User: A binder has to cover exposed hydrocarbon while satisfying the polar groups it takes out of water. How does that problem look on this ABM domain-containing protein from Dothideomycetes?

Target: MAEIEIIAIMKPKPGKAGRVQELLADMSKHVQANEPGTLKYHLQVETKGDAPSIFVLERYKDKASLGAHGSSPEFKAFQKTLAKEGLLAEFKVYYTKGFGGFASRL

Starting minibinder: MSLDEQAEELLKKIEEEKDEDIINITYTFKDGDYTMTVHIFGPGDGLPPVGVILIPSKDKKVNRKIRRAMKKALRKYNKDYWDDLFDD

Co-folded model of the target and the binder:
Amino acid sequence: MAEIEIIAIMKPKPGKAGRVQELLADMSKHVQANEPGTLKYHLQVETKGDAPSIFVLERYKDKASLGAHGSSPEFKAFQKTLAKEGLLAEFKVYYTKGFGGFASRL
Amino acid sequence: MSLDEQAEELLKKIEEEKDEDIINITYTFKDGDYTMTVHIFGPGDGLPPVGVILIPSKDKKVNRKIRRAMKKALRKYNKDYWDDLFDD
Repeated sequence: MAEIEIIAIMKPKPGKAGRVQELLADMSKHVQANEPGTLKYHLQVETKGDAPSIFVLERYKDKASLGAHGSSPEFKAFQKTLAKEGLLAEFKVYYTKGFGGFASRL
Repeated sequence: MSLDEQAEELLKKIEEEKDEDIINITYTFKDGDYTMTVHIFGPGDGLPPVGVILIPSKDKKVNRKIRRAMKKALRKYNKDYWDDLFDD
């Protein structure tokens, strides 16, 4: 079974980064509590700008686990809120694989 | 190109990629000077997409028209998934 790694990049509209972070923080709490097949769900934001890009670094046990995340009511609600409130200027998804380095010393 | 024709074009892209190893599609609808970008991603292997991210236009009526065109076309592919995703 092949794990799936994703980097999602969200470029918010100016002034909307805080709202996107709030929604993602709520999403990550749900994922941590309810989706054991999501092995990593790490949220990072650029340190500068009025529209800092937000990065979601994800790792899933298998395609079924990715499917469970993507089809969850919470993720569907998140998608709808992003669109309804017009929060993003740009969005990209990259499917990645590790090729070296290390994750964390701690 | 009409919005319905654009939605059929998106449907064809989805049909072409659904059996690939992964799905990762970006499509931009145009209605006059307004645009809406749709990002569709998922596991592939004949499974329905798991994520749909919309970058709406500034005009709510245009957004509604594009969403209607998408819903009409994409229901041909997987009615329950797309009906659940779109509110109306």

Advisor: The site spans strands and helices, mixing nonpolar side chains with lysines and backbone groups able to hydrogen bond. The 88-residue binder meets it mainly with three strands. All structures and binding effects here come from a model's assessment of the interface, with nothing measured.

User: Call the best design at each point the parent sequence. What do the binder substitutions F41W and L85V do?

Advisor: Predicted affinity increases, and both are kept. On strand 2, F41 lies against target F91 and V93; the larger tryptophan also reaches I6 and F75. Position 85, in helix 3, only grazes the target either way. Broader nonpolar coverage is a plausible cause, though neither substitution is tested alone.

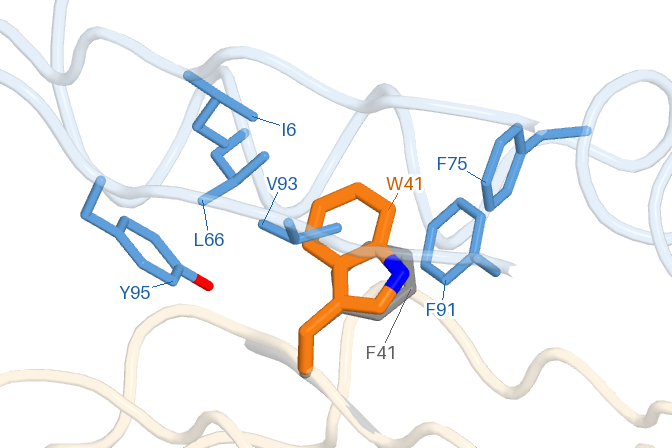
F41W, old side chain gray and new orange, with target I6, L66, F75, F91, V93 and Y95 in blue. Each close-up shows one of several predicted models, with close polar atoms joined by dashes; the text goes by what most predictions agree on, which may be fewer bonds.

User: What about D87A?

Advisor: It scores about level with the parent sequence and is not adopted. This loop residue hydrogen bonds to target K80 through its backbone, as alanine also does, so the carboxylate appears dispensable.

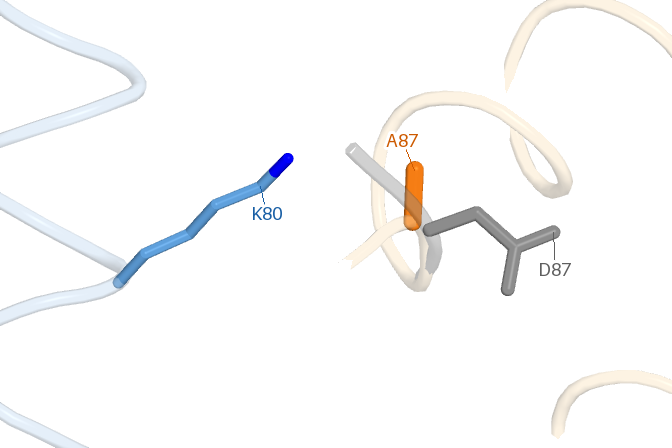
D87A beside target K80.

User: And D21A with D84V?

Advisor: The pair scores below the parent sequence and is dropped. Loop residue 21 keeps its backbone bond to target K63 but loses the salt bridge. In helix 3, valine gives up D84's salt bridge to target K76 and backbone bond to K80. Lost charge pairing at either place could be responsible.

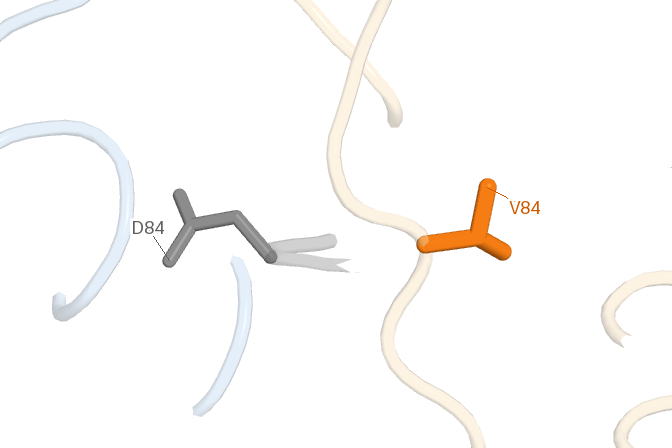
D84V, with the old binder laid onto the new pose and no target residue close enough to draw.

User: How does a round with V52T and I55H go?

Advisor: Predicted affinity decreases, so neither stays. On strand 3, I55 rests against target A89 and E90, whereas the more polar histidine only brushes L88. T52 still hydrogen bonds to target Q79 and adds contact with F91. The binder also shifts, and its I53 leaves those two residues, making the cause hard to localize.

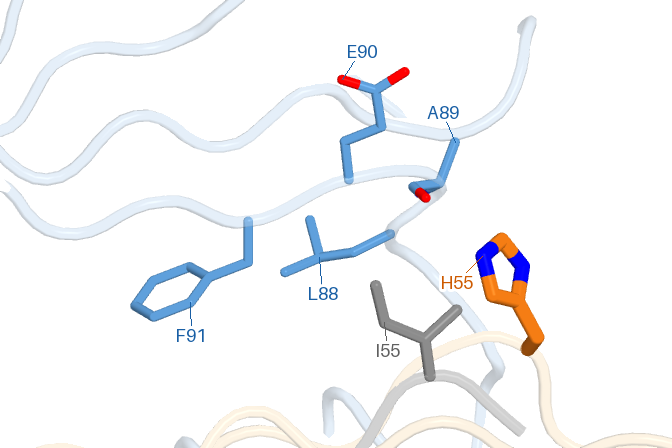
I55H near target L88, A89, E90 and F91.

User: What does N24S do?

Advisor: It is inferior by the score, and N24 remains. This strand 1 asparagine hydrogen bonds to the backbone of target V93 and lies against Y95. Serine loses the bond and only skims the ring; although polar, it is probably too short.

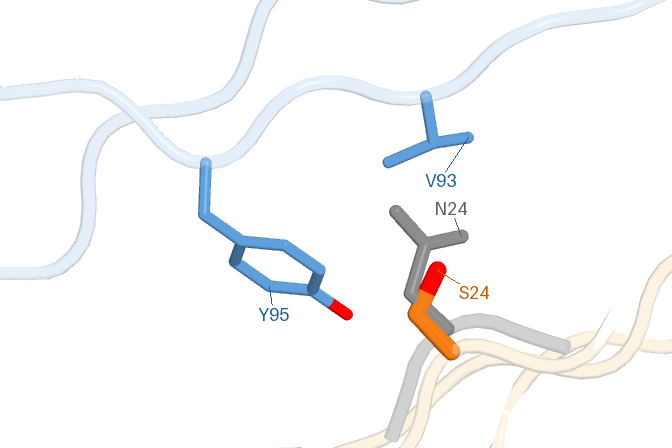
N24S with target V93 and Y95.

User: And I22L?

Advisor: This scores above the parent sequence and replaces it. On strand 1, isoleucine touches target Y95, while leucine touches both Y95 and I4. Moving the branch one carbon outward seems to fit this nonpolar patch better, even though binder D21 loses its backbone bond to target K63.

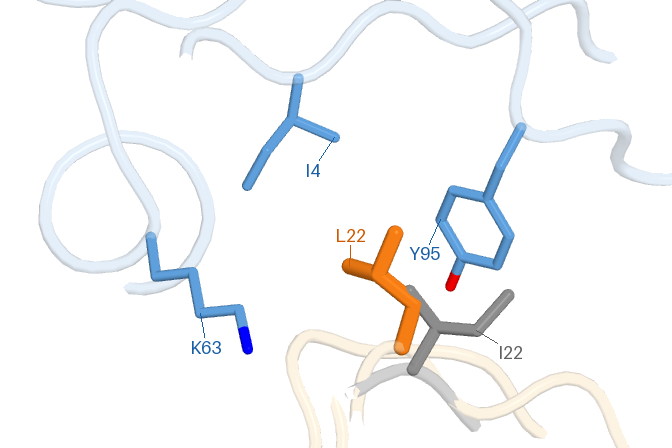
I22L among target I4, K63 and Y95.

User: What happens with L22I and I53N?

Advisor: Predicted affinity falls, and both are discarded. Reverting position 22 removes the contact with target I4. On strand 3, N53 keeps target F91 but loses Q79. An amide may be poorly suited beside that aromatic ring, but the previous round shows that the reversion carries a cost by itself.

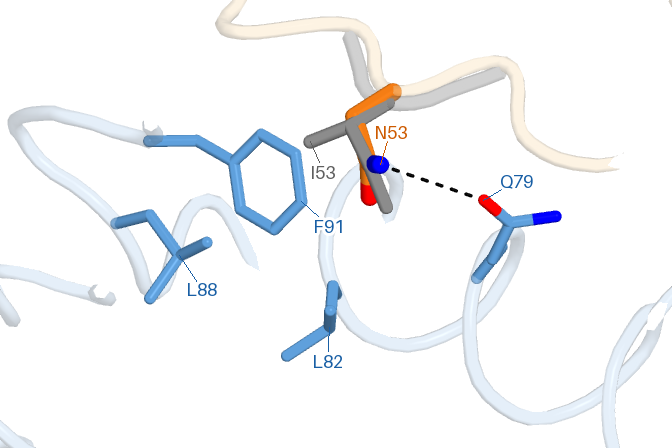
I53N near target Q79, L82, L88 and F91.

User: How about I23L with V52D?

Advisor: The variant scores below the parent sequence, which stands. Position 23, on strand 1, keeps its backbone bond to target Y95. D52 touches and hydrogen bonds to target Q79, which valine bonded through its backbone. Meanwhile, binder I53 loses Q79 and binder H39 loses its bond to target F91. Partly burying a charge may be costly, though that is not isolated.

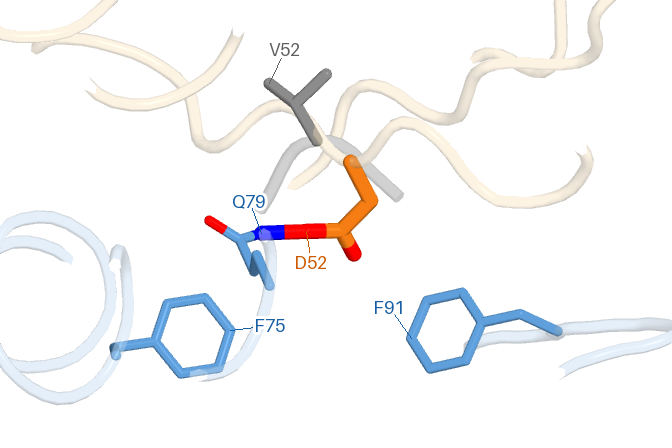
V52D with target F75, Q79 and F91.

User: What about I55T alone?

Advisor: It is inferior by the score and is set aside. Binder I55 spans target L88, A89 and E90, and threonine loses A89. Despite new contacts elsewhere, this stretch seems to prefer a wholly nonpolar partner, consistent with the histidine round.

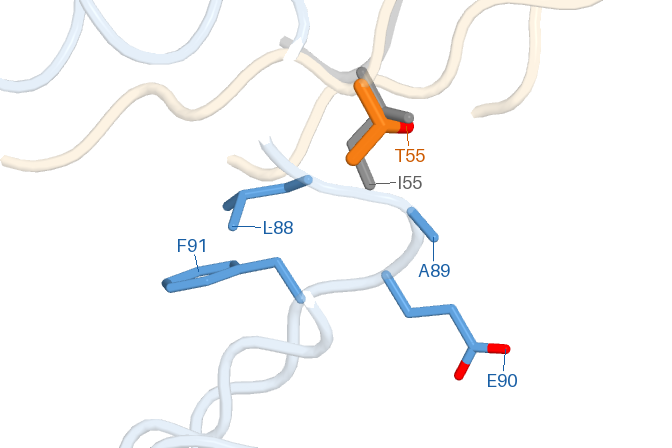
I55T alongside target L88, A89, E90 and F91.

User: And L22V with D45N?

Advisor: Predicted affinity decreases, leaving the parent sequence as it is. The shorter valine retains target Y95 but no longer reaches I4. In a binder loop, neutral N45 trades the salt bridge to target K63 for a glancing contact. Either loss could matter.

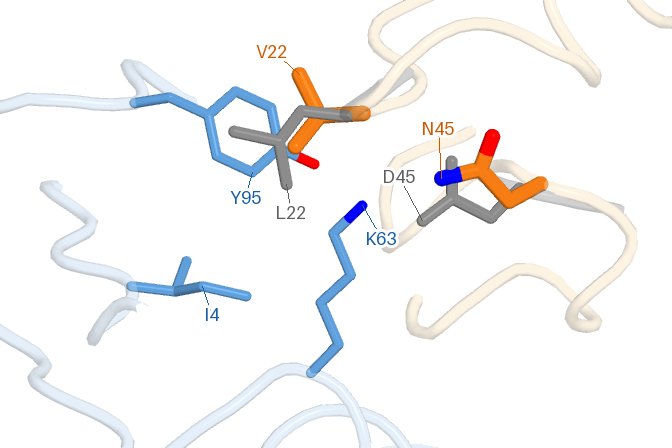
L22V and D45N with target I4, K63 and Y95.

User: What comes of W41H and G42E?

Advisor: They score far below the parent sequence and are rejected. Histidine keeps target F91 and V93 but loses F75, and binder V52 loses its backbone bond to target Q79. E42 preserves strand 2's backbone bond to target Y95. A smaller, more polar ring probably covers the hydrophobic surface poorly, while glutamate adds bulk and charge where glycine had neither.

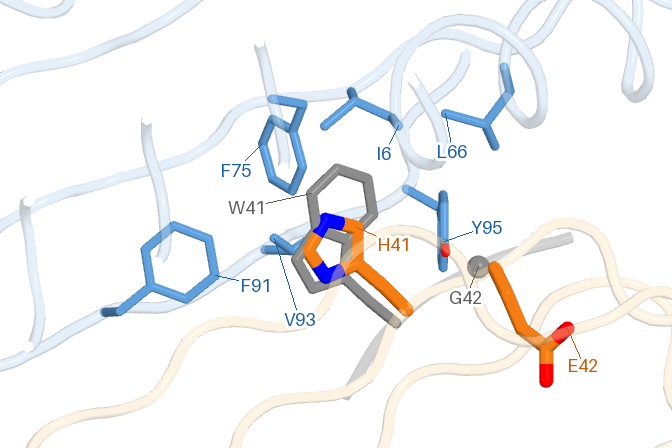
W41H and G42E amid target I6, L66, F75, F91, V93 and Y95.

User: How do H39N and V50T fare?

Advisor: Together they are superior by the score and enter the parent sequence. On strand 2, N39 stays against target F91 but lacks histidine's bond to its backbone. On strand 3, T50 touches target L66 and G70, just as the similarly shaped valine does. Binder D21 regains its backbone bond to target K63, while binder W41 loses target F75. These contacts do not clearly explain the gain.

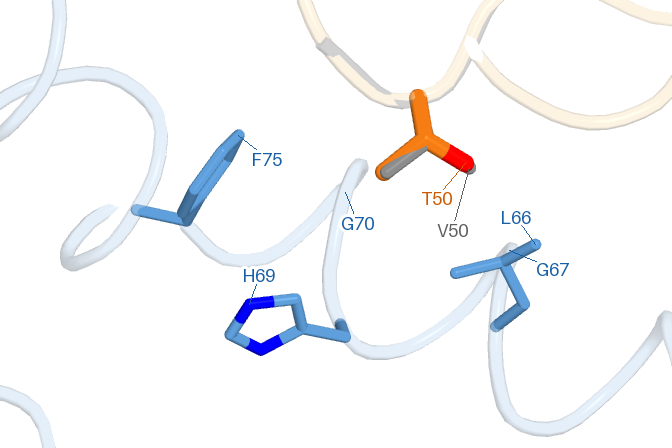
V50T beside target L66, G67, H69, G70 and F75.

User: What about I23L with I55V?

Advisor: Predicted affinity is essentially unchanged, and neither is carried forward. Binder L23 keeps the backbone bond to target Y95, and V55 still spans target L88, A89 and E90. Valine resembles threonine in shape, so polarity looks a likelier problem than size for I55T.

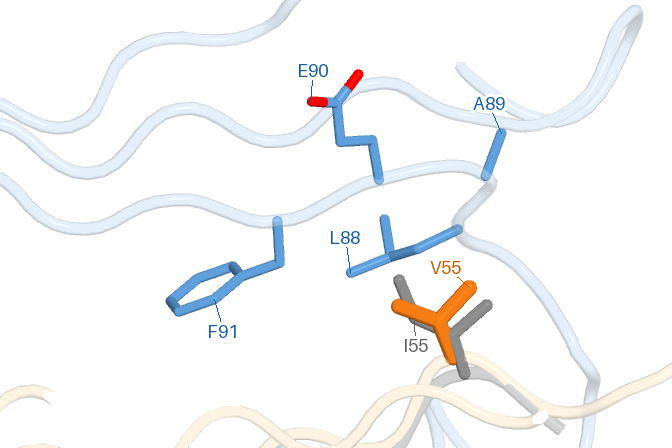
I55V with target L88, A89, E90 and F91.

User: And P56L?

Advisor: It scores below the parent sequence, so proline stays. In the loop after strand 3, P56 sits against target A83 and G86; leucine keeps only A83. Proline's rigid ring may help position the binder, since contacts also change at its distant W41 and T50.

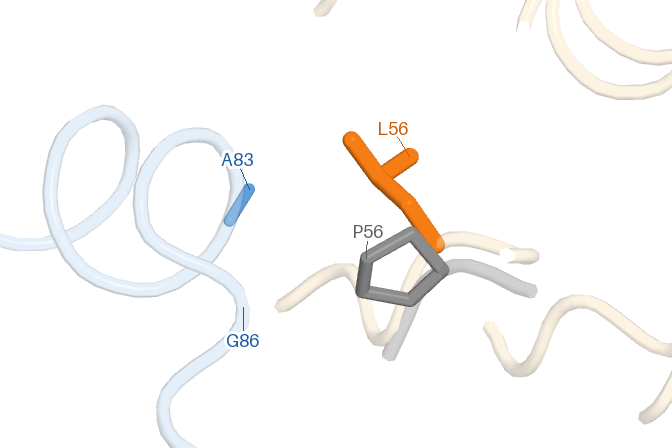
P56L near target A83 and G86.

User: What do D45T and I53F give?

Advisor: Predicted affinity drops sharply, and neither is retained. T45 loses the salt bridge to target K63. Where I53 touches only target F91, phenylalanine adds M10, F75, F78, Q79 and L82. More contact need not mean a better fit: the ring may crowd the pocket, the lost charge pair may dominate, or both.

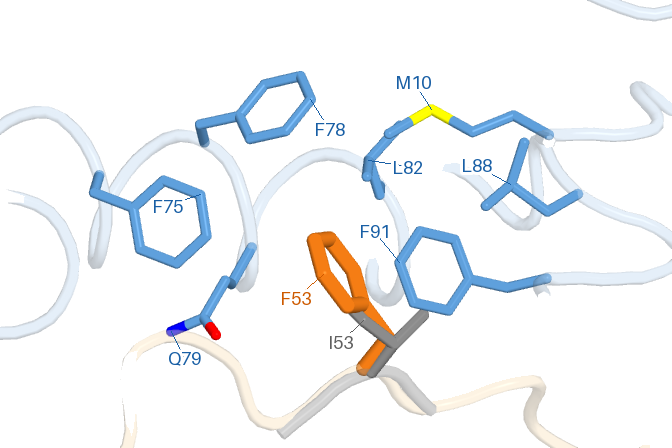
I53F among target M10, F75, F78, Q79, L82, L88 and F91.

User: How about T50I with I53V?

Advisor: That pair is far inferior by the score and is not kept. I50 touches target L66 and G70 as threonine does, while the shorter V53 loses F91 and has no lasting target contact. A gap there, or extra bulk and a missing hydroxyl at binder position 50, could explain the result.

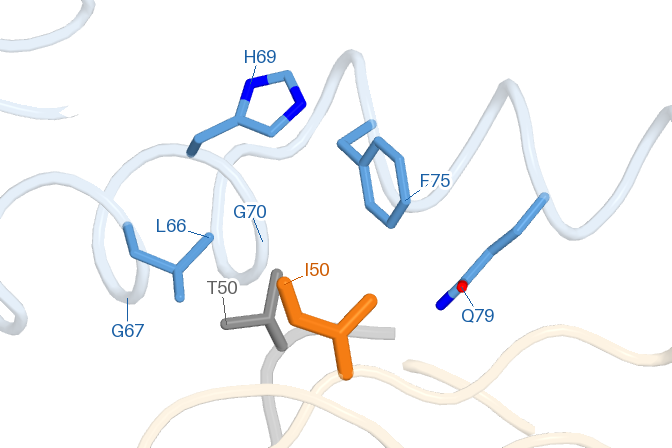
T50I beside target L66, G67, H69, G70, F75 and Q79.

User: Which design comes out best overall?

Advisor: The one carrying I22L, H39N, F41W, V50T and L85V. It scores far above the start, and its interface is predicted with confidence.

Final sequence: MSLDEQAEELLKKIEEEKDEDLINITYTFKDGDYTMTVNIWGPGDGLPPTGVILIPSKDKKVNRKIRRAMKKALRKYNKDYWDDVFDD

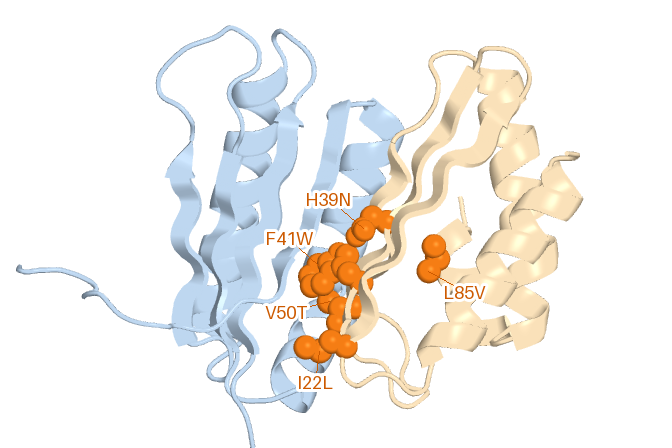
The whole final complex, target pale blue and binder pale orange, with side chains that differ from the start as orange spheres.

User: So what does this target want from a binder?

Advisor: The predictions favor closely fitted nonpolar side chains around a framework of hydrogen bonds. Binder W41 covers target I6, F91 and V93, and L22 reaches target I4 and Y95. Position 55 suits isoleucine or valine against target L88 through E90, followed by proline at 56. Isoleucine is the best-supported choice at 53, although every alternative comes with a second substitution. N39 and T50 are supported only as a pair.

On the polar side, the binder backbone at 23 and 42 bonds to target Y95, and at 52 to target Q79, while N24 has the reach to bond to target V93. The favored designs also retain aspartates at 21 and 45 facing target K63, and at 84 facing target K76.

The predictions argue against shortening binder N24, making position 55 polar or putting leucine at 56. From paired substitutions, they also caution against neutralizing those aspartates, adding charge at 42 or 52, using a small polar ring at 41, or enlarging 50 or 53.